Student: What surface does this nanobody cover? The target is an HPr domain-containing protein from Spirochaetaceae, possibly just one domain of it.

Target sequence: MEKTSAIIHNEKGIHVRPSGLIFKAIMGYSGTIIVTKDGVDTEINDIISILTLGLGHNCQIEISVNGENEKEMIGILKGLFEKSYEFEEQ

Starting nanobody: QVQLVESGGGLVQPGGSLRLSCAASGFTFSDYSWYWVRQAPGKGPEWLSHMNPSGSTIKYTDSVKGRFTISRDNAKNTLYLQMNSLKPDDTAVYYCVALNEEDPDEAYWGQGTQVTVSS

Structure prediction before any mutation:
């Protein structure tokens, strides 16, 4: 099991596009991914579960990955949750 | 040019109804997943409703299930959100979003429309 913290830098938070990119990265992963926000654990496994987190700008979370290649997966996830997407949909 | 334009927001009393419109210029609805999302000041985005590209699968978040209805009119190229039994907690800017699930870098938003529920 790997754990790390992440801070949401994107101005609009983890909206539909960031959620889609995170889902694309975890699609087909056999392990368990849990995001903890304000002491509440949520397993993420699809776009809807990621959107349901309601992650706004400057929100702090903990990411937990338990499974095969968990060190690589948690690094990818930290990067995607922290990425600035401020562009760009426009 | 592709464009999403939300309209239909406004000030309404608790228990009231509003219908939001999202005019989708230059889109083919079946190429995208469609979402309604809202965001109140100082809060994270909240997903409300999702319609898959064919329009055959529709989902709602629990807090709006039974009160809000997503629909579309392909002839008018417009997505709708019917909002009934509105509560003060529904106050937010409402956005329609188109996402290409095969290529999530391709996503589009409108400018948003303000909904205020207050007596």
């Amino acid at each position: 099991m790997e754990k790390t913290s992440a801070i949401i830098h994107n101005e609009k938070g983890i909206h539909v596009r960031p959620s889609g990119l995170i889902f694309k990265a975890i699609m087909g992963y056999s392990g368990t991914i849990i995001v903890t926000k304000d002491g509440v654990d949520t397993e993420i496994n699809d776009i809807i579960s990621i959107l349901t987190l309601g992650l706004g700008h400057n929100c702090q979370i903990e990411i937990s990955v338990n499974g095969e290649n968990e060190k690589e997966m948690i690094g990818i996830l930290k990067g995607l949750f922290e990425k600035s997407y401020e562009f760009e949909e426009q | 040019q592709v464009q999403l334009v939300e309209s239909g927001g406004g000030l309404v009393q608790p228990g009231g109804s509003l219908r939001l419109s999202c005019a989708a210029s230059g889109f083919t609805f079946s190429d995208y997943s469609w979402y309604w999302v809202r965001q109140a000041p100082g809060k994270g985005p909240e997903w409300l409703s999702h319609m898959n590209p064919s329009g055959s699968t529709i989902k709602y978040t629990d807090s709006v299930k039974g009160r809000f209805t997503i629909s579309r009119d392909n002839a008018k190229n417009t997505l709708y959100l019917q909002m009934n039994s509105l509560k003060p907690d529904d106050t937010a800017v409402y956005y329609c979003v188109a996402l290409n699930e095969e290529d999530p870098d391709e996503a589009y938003w409108g400018q948003g429309t303000q909904v205020t529920v207050s007596s």

Tutor: A largely helical face. Numbering each chain sequentially, the target offers hydrophobic Val16, Leu21, Ile47, Ile48 and Leu51, bordered by Lys12, His15, Arg17 and Lys24. The binder covers it with CDR3, CDR1 and framework residues. All structures and binding effects here are computed, not measured.

Student: Each variant edits the best design so far, the parent. What about the binder's leucine 99 to arginine, glutamate 101 to arginine and alanine 107 to proline, all in CDR3?

Tutor: The modelled interface deteriorates sharply, leaving no reliable pose. These positions lay against the target's Val16, Ile47 and Arg17, respectively. Positive charge may suit this already basic face poorly, but no edit can be blamed individually.

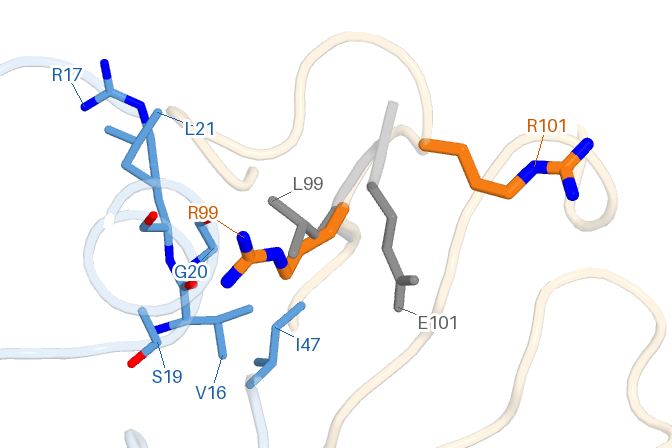
Leucine 99 and glutamate 101 to arginine, overlaid on the parent's pose near Val16, Arg17 and Ile47, with old side chains gray, new ones orange and target residues blue. Throughout, dashed lines are the polar contacts of just the one model drawn; the text goes by what most predictions agree on, which may be fewer bonds.

Student: And valine 97 to threonine, in CDR3?

Tutor: That is computed to be favorable, and becomes the parent. Threonine keeps valine's branched shape and its contact with the target's Val16, while adding a hydroxyl. The binder's Tyr95 gains a hydrogen bond to the target's Lys12, so the benefit may be indirect.

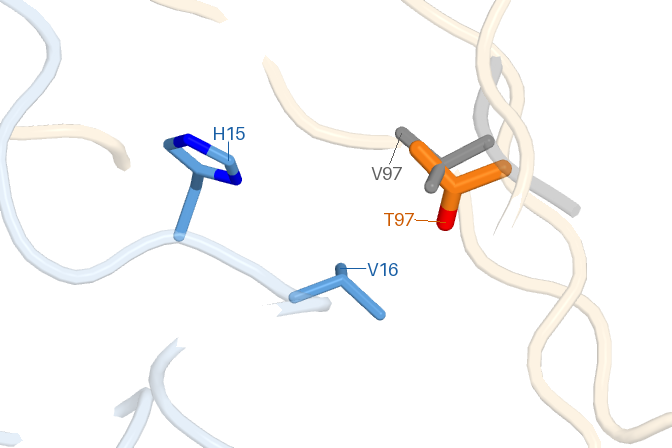
Valine 97 to threonine, beside the target's His15 and Val16.

Student: Leucine 99 to tyrosine?

Tutor: The modelled interface deteriorates. The ring reaches the target's Gly20 and Ile47 instead of Val16. Meanwhile the binder's Tyr95 loses its bond to Lys12 and Pro104 leaves Gly20, suggesting that the ring displaces other contacts in this parent.

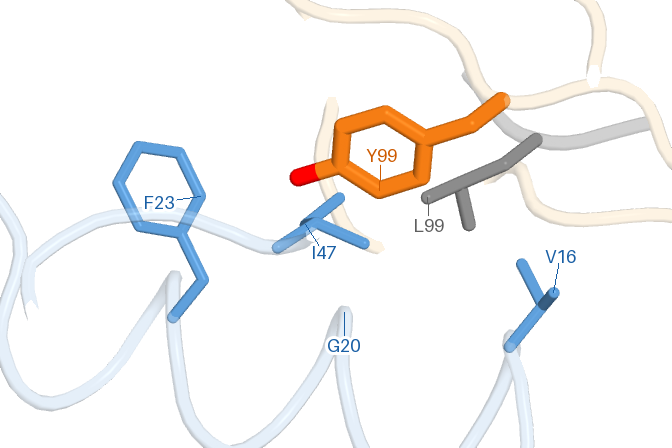
Leucine 99 to tyrosine, with the target's Val16, Gly20 and Ile47.

Student: Leucine 99 to asparagine, with proline 104 to phenylalanine and alanine 107 to tyrosine?

Tutor: Together they are computed to be strongly unfavorable, and no dependable pose emerges. Pro104 and Ala107 sat against the target helix bearing Arg17 and Lys24. Aromatic rings might crowd it, while asparagine removes hydrophobic cover from Val16.

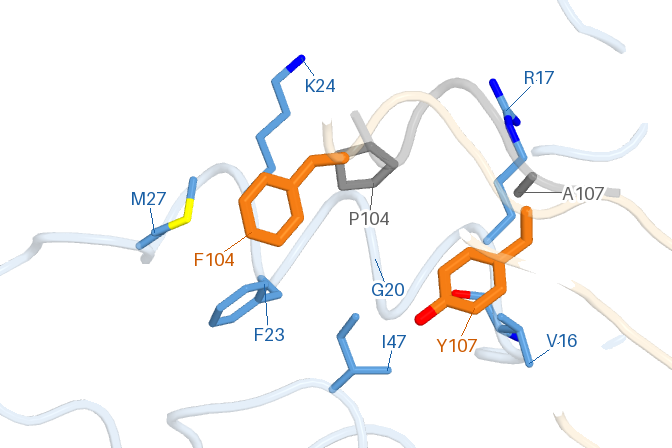
Proline 104 to phenylalanine and alanine 107 to tyrosine, overlaid on the parent's pose near Arg17, Gly20 and Lys24.

Student: What does alanine 107 to glutamate do alone?

Tutor: The modelled interface deteriorates badly, and the binder's placement becomes uncertain. Alanine rested against the target's Arg17. An acid looks like a natural partner, but perhaps only a small side chain fits.

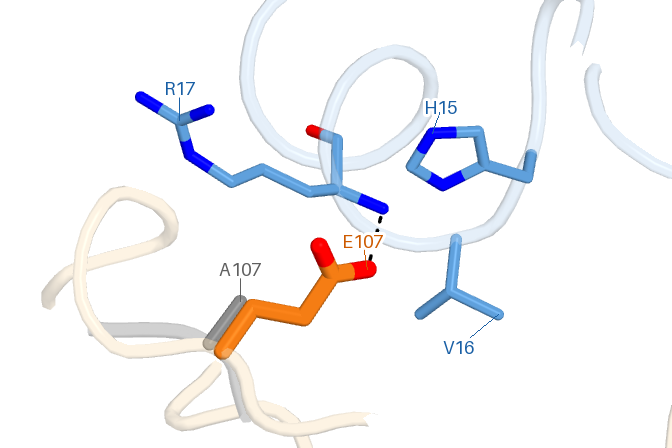
Alanine 107 to glutamate, near the target's Val16 and Arg17.

Student: Threonine 97 to isoleucine, glutamate 101 to alanine and aspartate 105 to tyrosine?

Tutor: This variant is computed to be highly unfavorable, with no trustworthy pose. It adds bulk by the target's Val16, trims the side chain touching Ile47, and removes the acid that paired with Arg17 and Lys24. Any of these could matter.

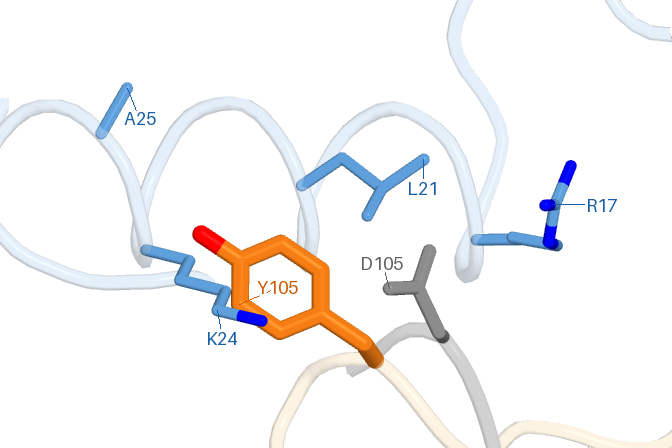
Aspartate 105 to tyrosine, overlaid on the parent's pose near Arg17, Leu21 and Lys24.

Student: Just threonine 97 to leucine?

Tutor: The modelled interface deteriorates severely, without a credible pose. Although the target's Val16 is hydrophobic, the space beside it seems to suit compact threonine or valine better than the longer leucine.

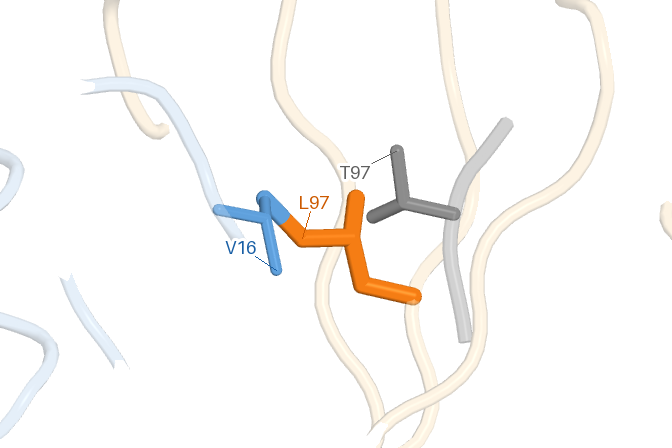
Threonine 97 to leucine, beside the target's Val16.

Student: In CDR1, tyrosine 35 to isoleucine?

Tutor: The modelled interface improves greatly, giving a new parent. Tyrosine touched the target's Val16 and Leu51; isoleucine keeps only Leu51. The binder's Val37 and Tyr95 now reach His15, and Glu101 reaches Phe23, though Leu99 leaves Val16 and Pro104 leaves Leu21. Removing the ring plausibly lets the surfaces settle together.

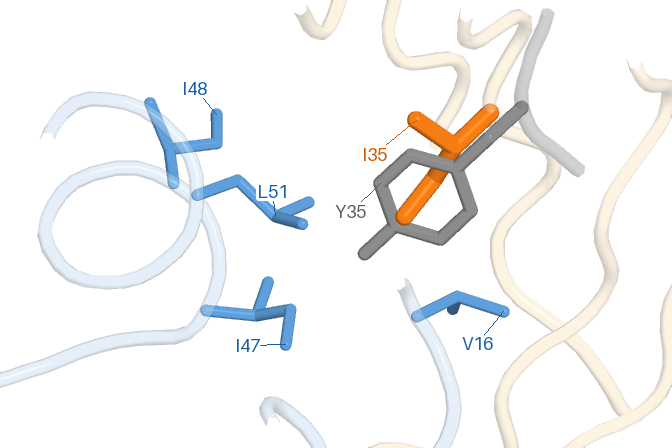
Tyrosine 35 to isoleucine, with the target's Val16 and Leu51.

Student: Lysine 59 to aspartate in CDR2, plus threonine 97 and aspartate 105 both to glycine?

Tutor: That is computed to be very unfavorable. The pose shifts: position 59 loses its faint touch on the target's Ile48, Gly97 only grazes Val16, and position 105 loses its bonds to Arg17 and Lys24. The binder's Ile35 also leaves Leu51. The edits' separate effects are unclear.

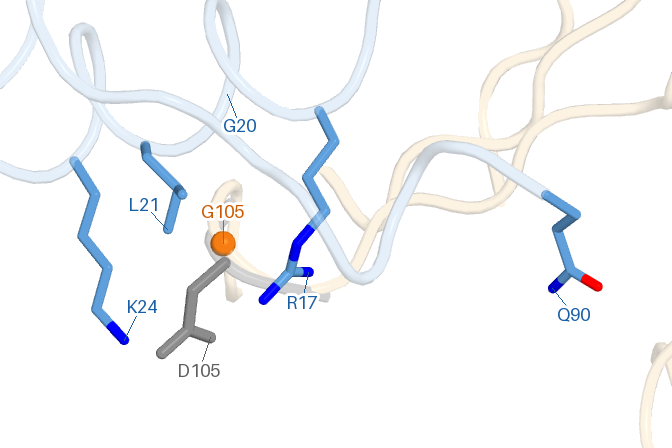
Aspartate 105 to glycine, near the target's Arg17, Leu21 and Lys24.

Student: How does leucine 99 to tyrosine fare in this parent?

Tutor: The modelled interface is about as good as before, so the parent stays. Leucine here already lies against the target's Ile47, and tyrosine does likewise. Elsewhere, contact with Leu21 is gained while packing against Phe23 and Arg17 is lost. The edit's effect evidently depends on its surroundings.

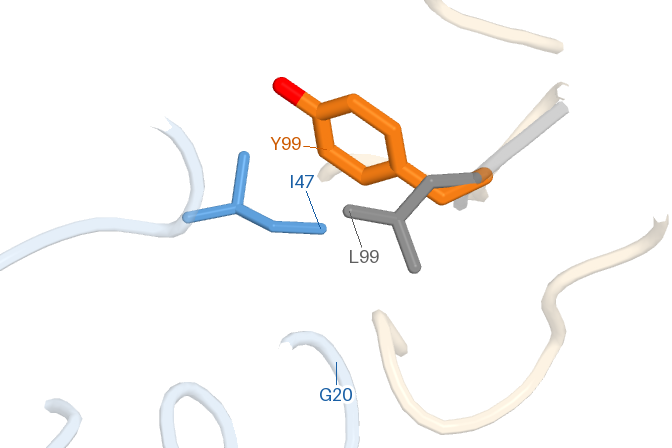
Leucine 99 to tyrosine, beside the target's Gly20 and Ile47.

Student: And alanine 107 to glutamate here?

Tutor: Again it is computed to be strongly unfavorable, with no convincing pose. Losing alanine's fit against the target's Arg17 is costly in both parents, consistent with limited room.

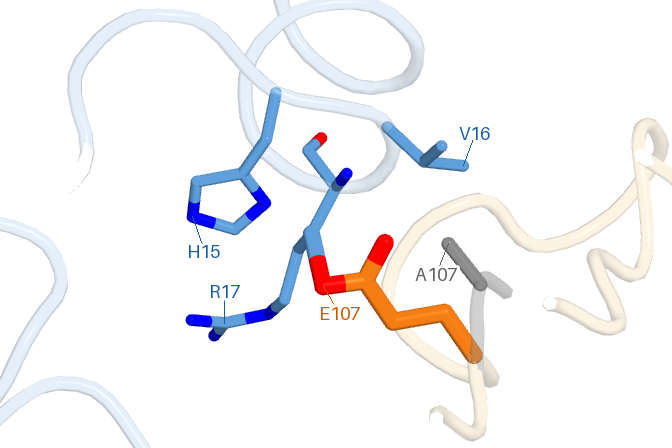
Alanine 107 to glutamate, with the target's His15, Val16 and Arg17.

Student: Glutamate 101 to threonine?

Tutor: The modelled interface deteriorates greatly. Glutamate lay against the target's Phe23, whereas the shorter threonine makes no lasting contact. The binder's Ile35 also leaves Leu51, and Trp109 leaves Val16. Those wider losses may matter more, since leucine 99 to tyrosine gave up the Phe23 contact harmlessly.

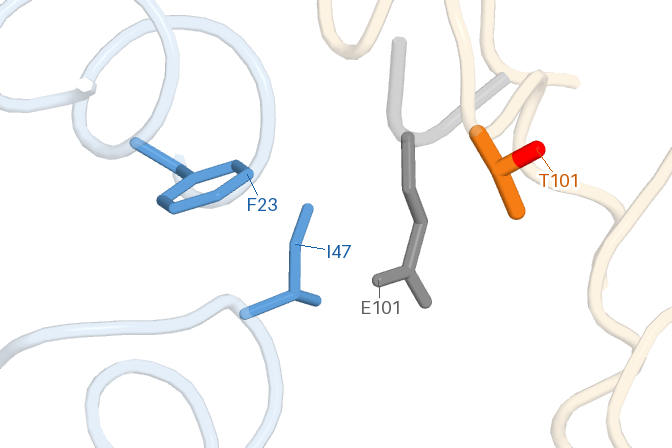
Glutamate 101 to threonine, near the target's Phe23 and Ile47.

Student: Within CDR3, leucine 99 to asparagine, aspartate 105 to glutamate and tyrosine 108 to phenylalanine?

Tutor: The combination is computed to be unfavorable. Asn99 still touches the target's Ile47, but is a polar partner for it. Glu105 keeps its charge yet trades the bonds to Arg17 and Lys24 for contact with Leu21. Position 108 loses a marginal touch on Val16.

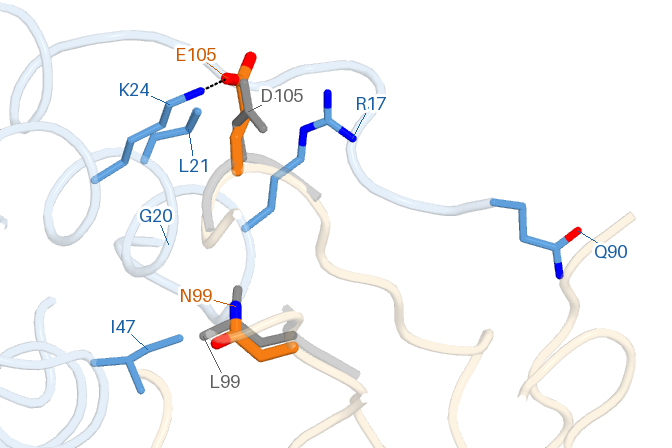
Aspartate 105 to glutamate and leucine 99 to asparagine, with the target's Arg17, Leu21, Lys24 and Ile47.

Student: Glutamate 102 to lysine, in the same loop?

Tutor: It is computed to be roughly neutral, and is not kept. Either side chain merely brushes the target's Met27, which may be why reversing the charge is tolerated, even though the binder's Asp105 and Ala107 lose contacts with Arg17.

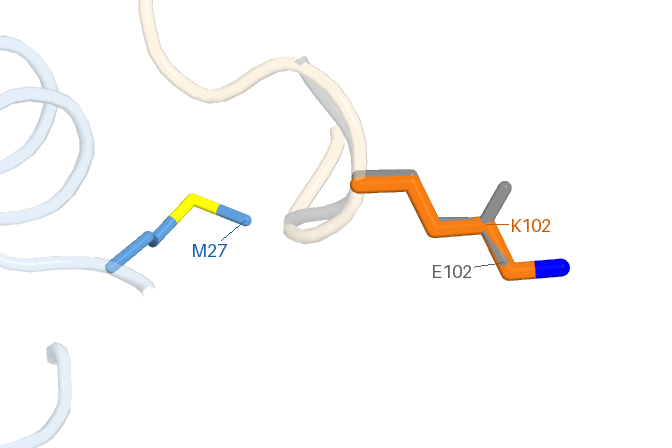
Glutamate 102 to lysine, near the target's Met27.

Student: Histidine 50 to lysine in CDR2, with leucine 99 to tyrosine and aspartate 105 to glycine?

Tutor: The modelled interface improves, and all three edits carry forward. Lys50 stays against the target's Ile48, and Tyr99 against Ile47. Gly105 gives up the salt bridge to Lys24 but keeps the hydrogen bond to Arg17, which uses its backbone. The contacts don't explain the gain, and no edit alone can claim it.

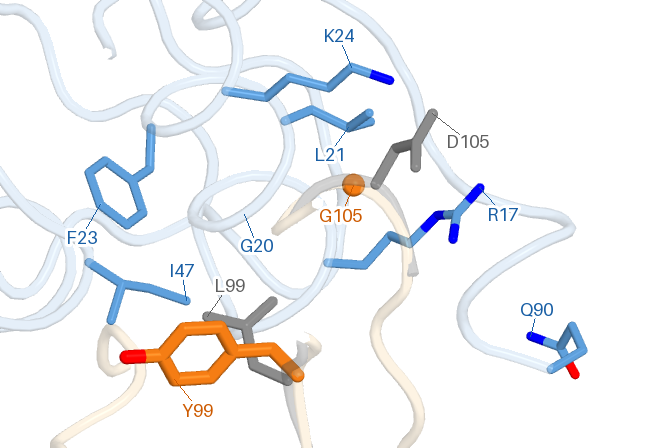
Aspartate 105 to glycine and leucine 99 to tyrosine, with the target's Arg17, Lys24 and Ile47.

Student: Tyrosine 99 to threonine?

Tutor: That is computed to be markedly unfavorable. Threonine still touches the target's Ile47, so the contacts alone give no explanation. A small polar side chain may cover it less well than leucine or tyrosine.

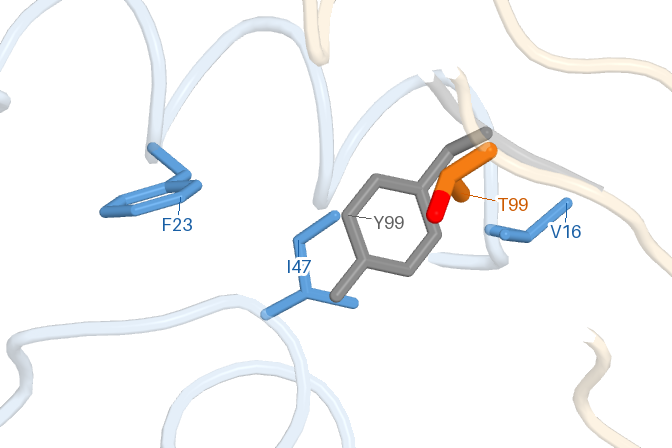
Tyrosine 99 to threonine, with the target's Val16, Phe23 and Ile47.

Student: Threonine 97 to proline?

Tutor: The modelled interface deteriorates sharply. Proline still meets the target's Val16, but the binder's Ile35 loses Leu51. Lacking a backbone amide hydrogen, proline may distort the strand leading into CDR3.

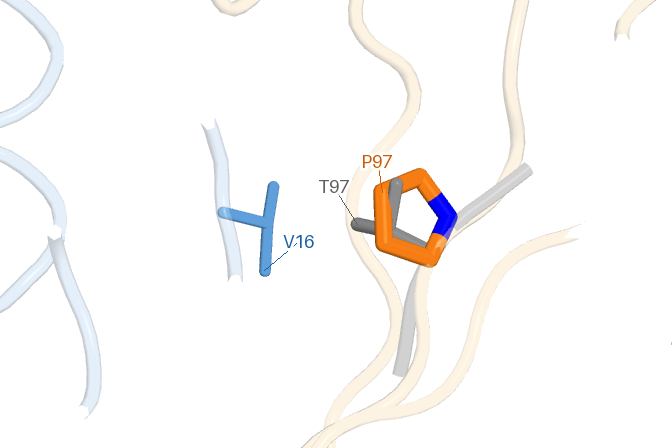
Threonine 97 to proline, beside the target's Val16.

Student: Isoleucine 35 to phenylalanine, glycine 105 to arginine and, also in CDR3, glutamate 106 to leucine?

Tutor: These are computed to be heavily unfavorable. Phe35 touches the target's Ile48 as well as Leu51, and position 106 still has no stable contact. Arg105 loses the bond to Arg17 and brings positive charge near Lys24, whose salt bridge with the binder's Asp103 disappears. Repulsion and the restored ring at 35 are both suspects.

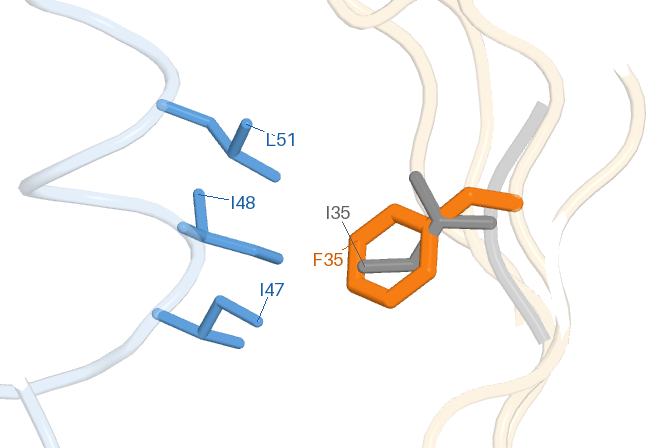
Isoleucine 35 to phenylalanine, with the target's Ile47, Ile48 and Leu51.

Student: Which design comes out best overall?

Tutor: The one carrying Ile35, Lys50, Thr97, Tyr99 and Gly105. Its interface is confidently modelled and greatly improved over the start.

Final sequence: QVQLVESGGGLVQPGGSLRLSCAASGFTFSDYSWIWVRQAPGKGPEWLSKMNPSGSTIKYTDSVKGRFTISRDNAKNTLYLQMNSLKPDDTAVYYCTAYNEEDPGEAYWGQGTQVTVSS

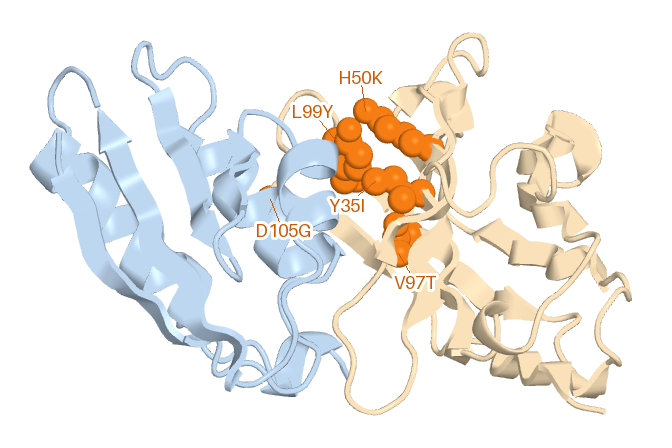
The final complex, with the target pale blue, the binder pale orange and side chains that differ from the start as orange spheres.

Student: So what does this target want from a binder?

Tutor: The predictions favor closely fitted cover for its hydrophobic patch: isoleucine rather than tyrosine at binder position 35 against Leu51, compact threonine at 97 against Val16, and a sizeable side chain such as tyrosine or leucine at 99 against Ile47. The binder's Trp47 and Lys50 cover Ile48, its Pro104 lies along the helix around Phe23, and its Ala107 and Trp109 meet Val16.

Polar contacts secure the rim: the binder's Gln39 and Tyr95 bond to Lys12, its Asp103 pairs with Lys24, and its backbone at 105 bonds to Arg17. The predictions disfavor leucine or proline at 97, threonine at 99 or 101, and glutamate at 107. Less certainly, since those edits come in combinations, they disfavor bulk at 104 and positive charge facing Lys24.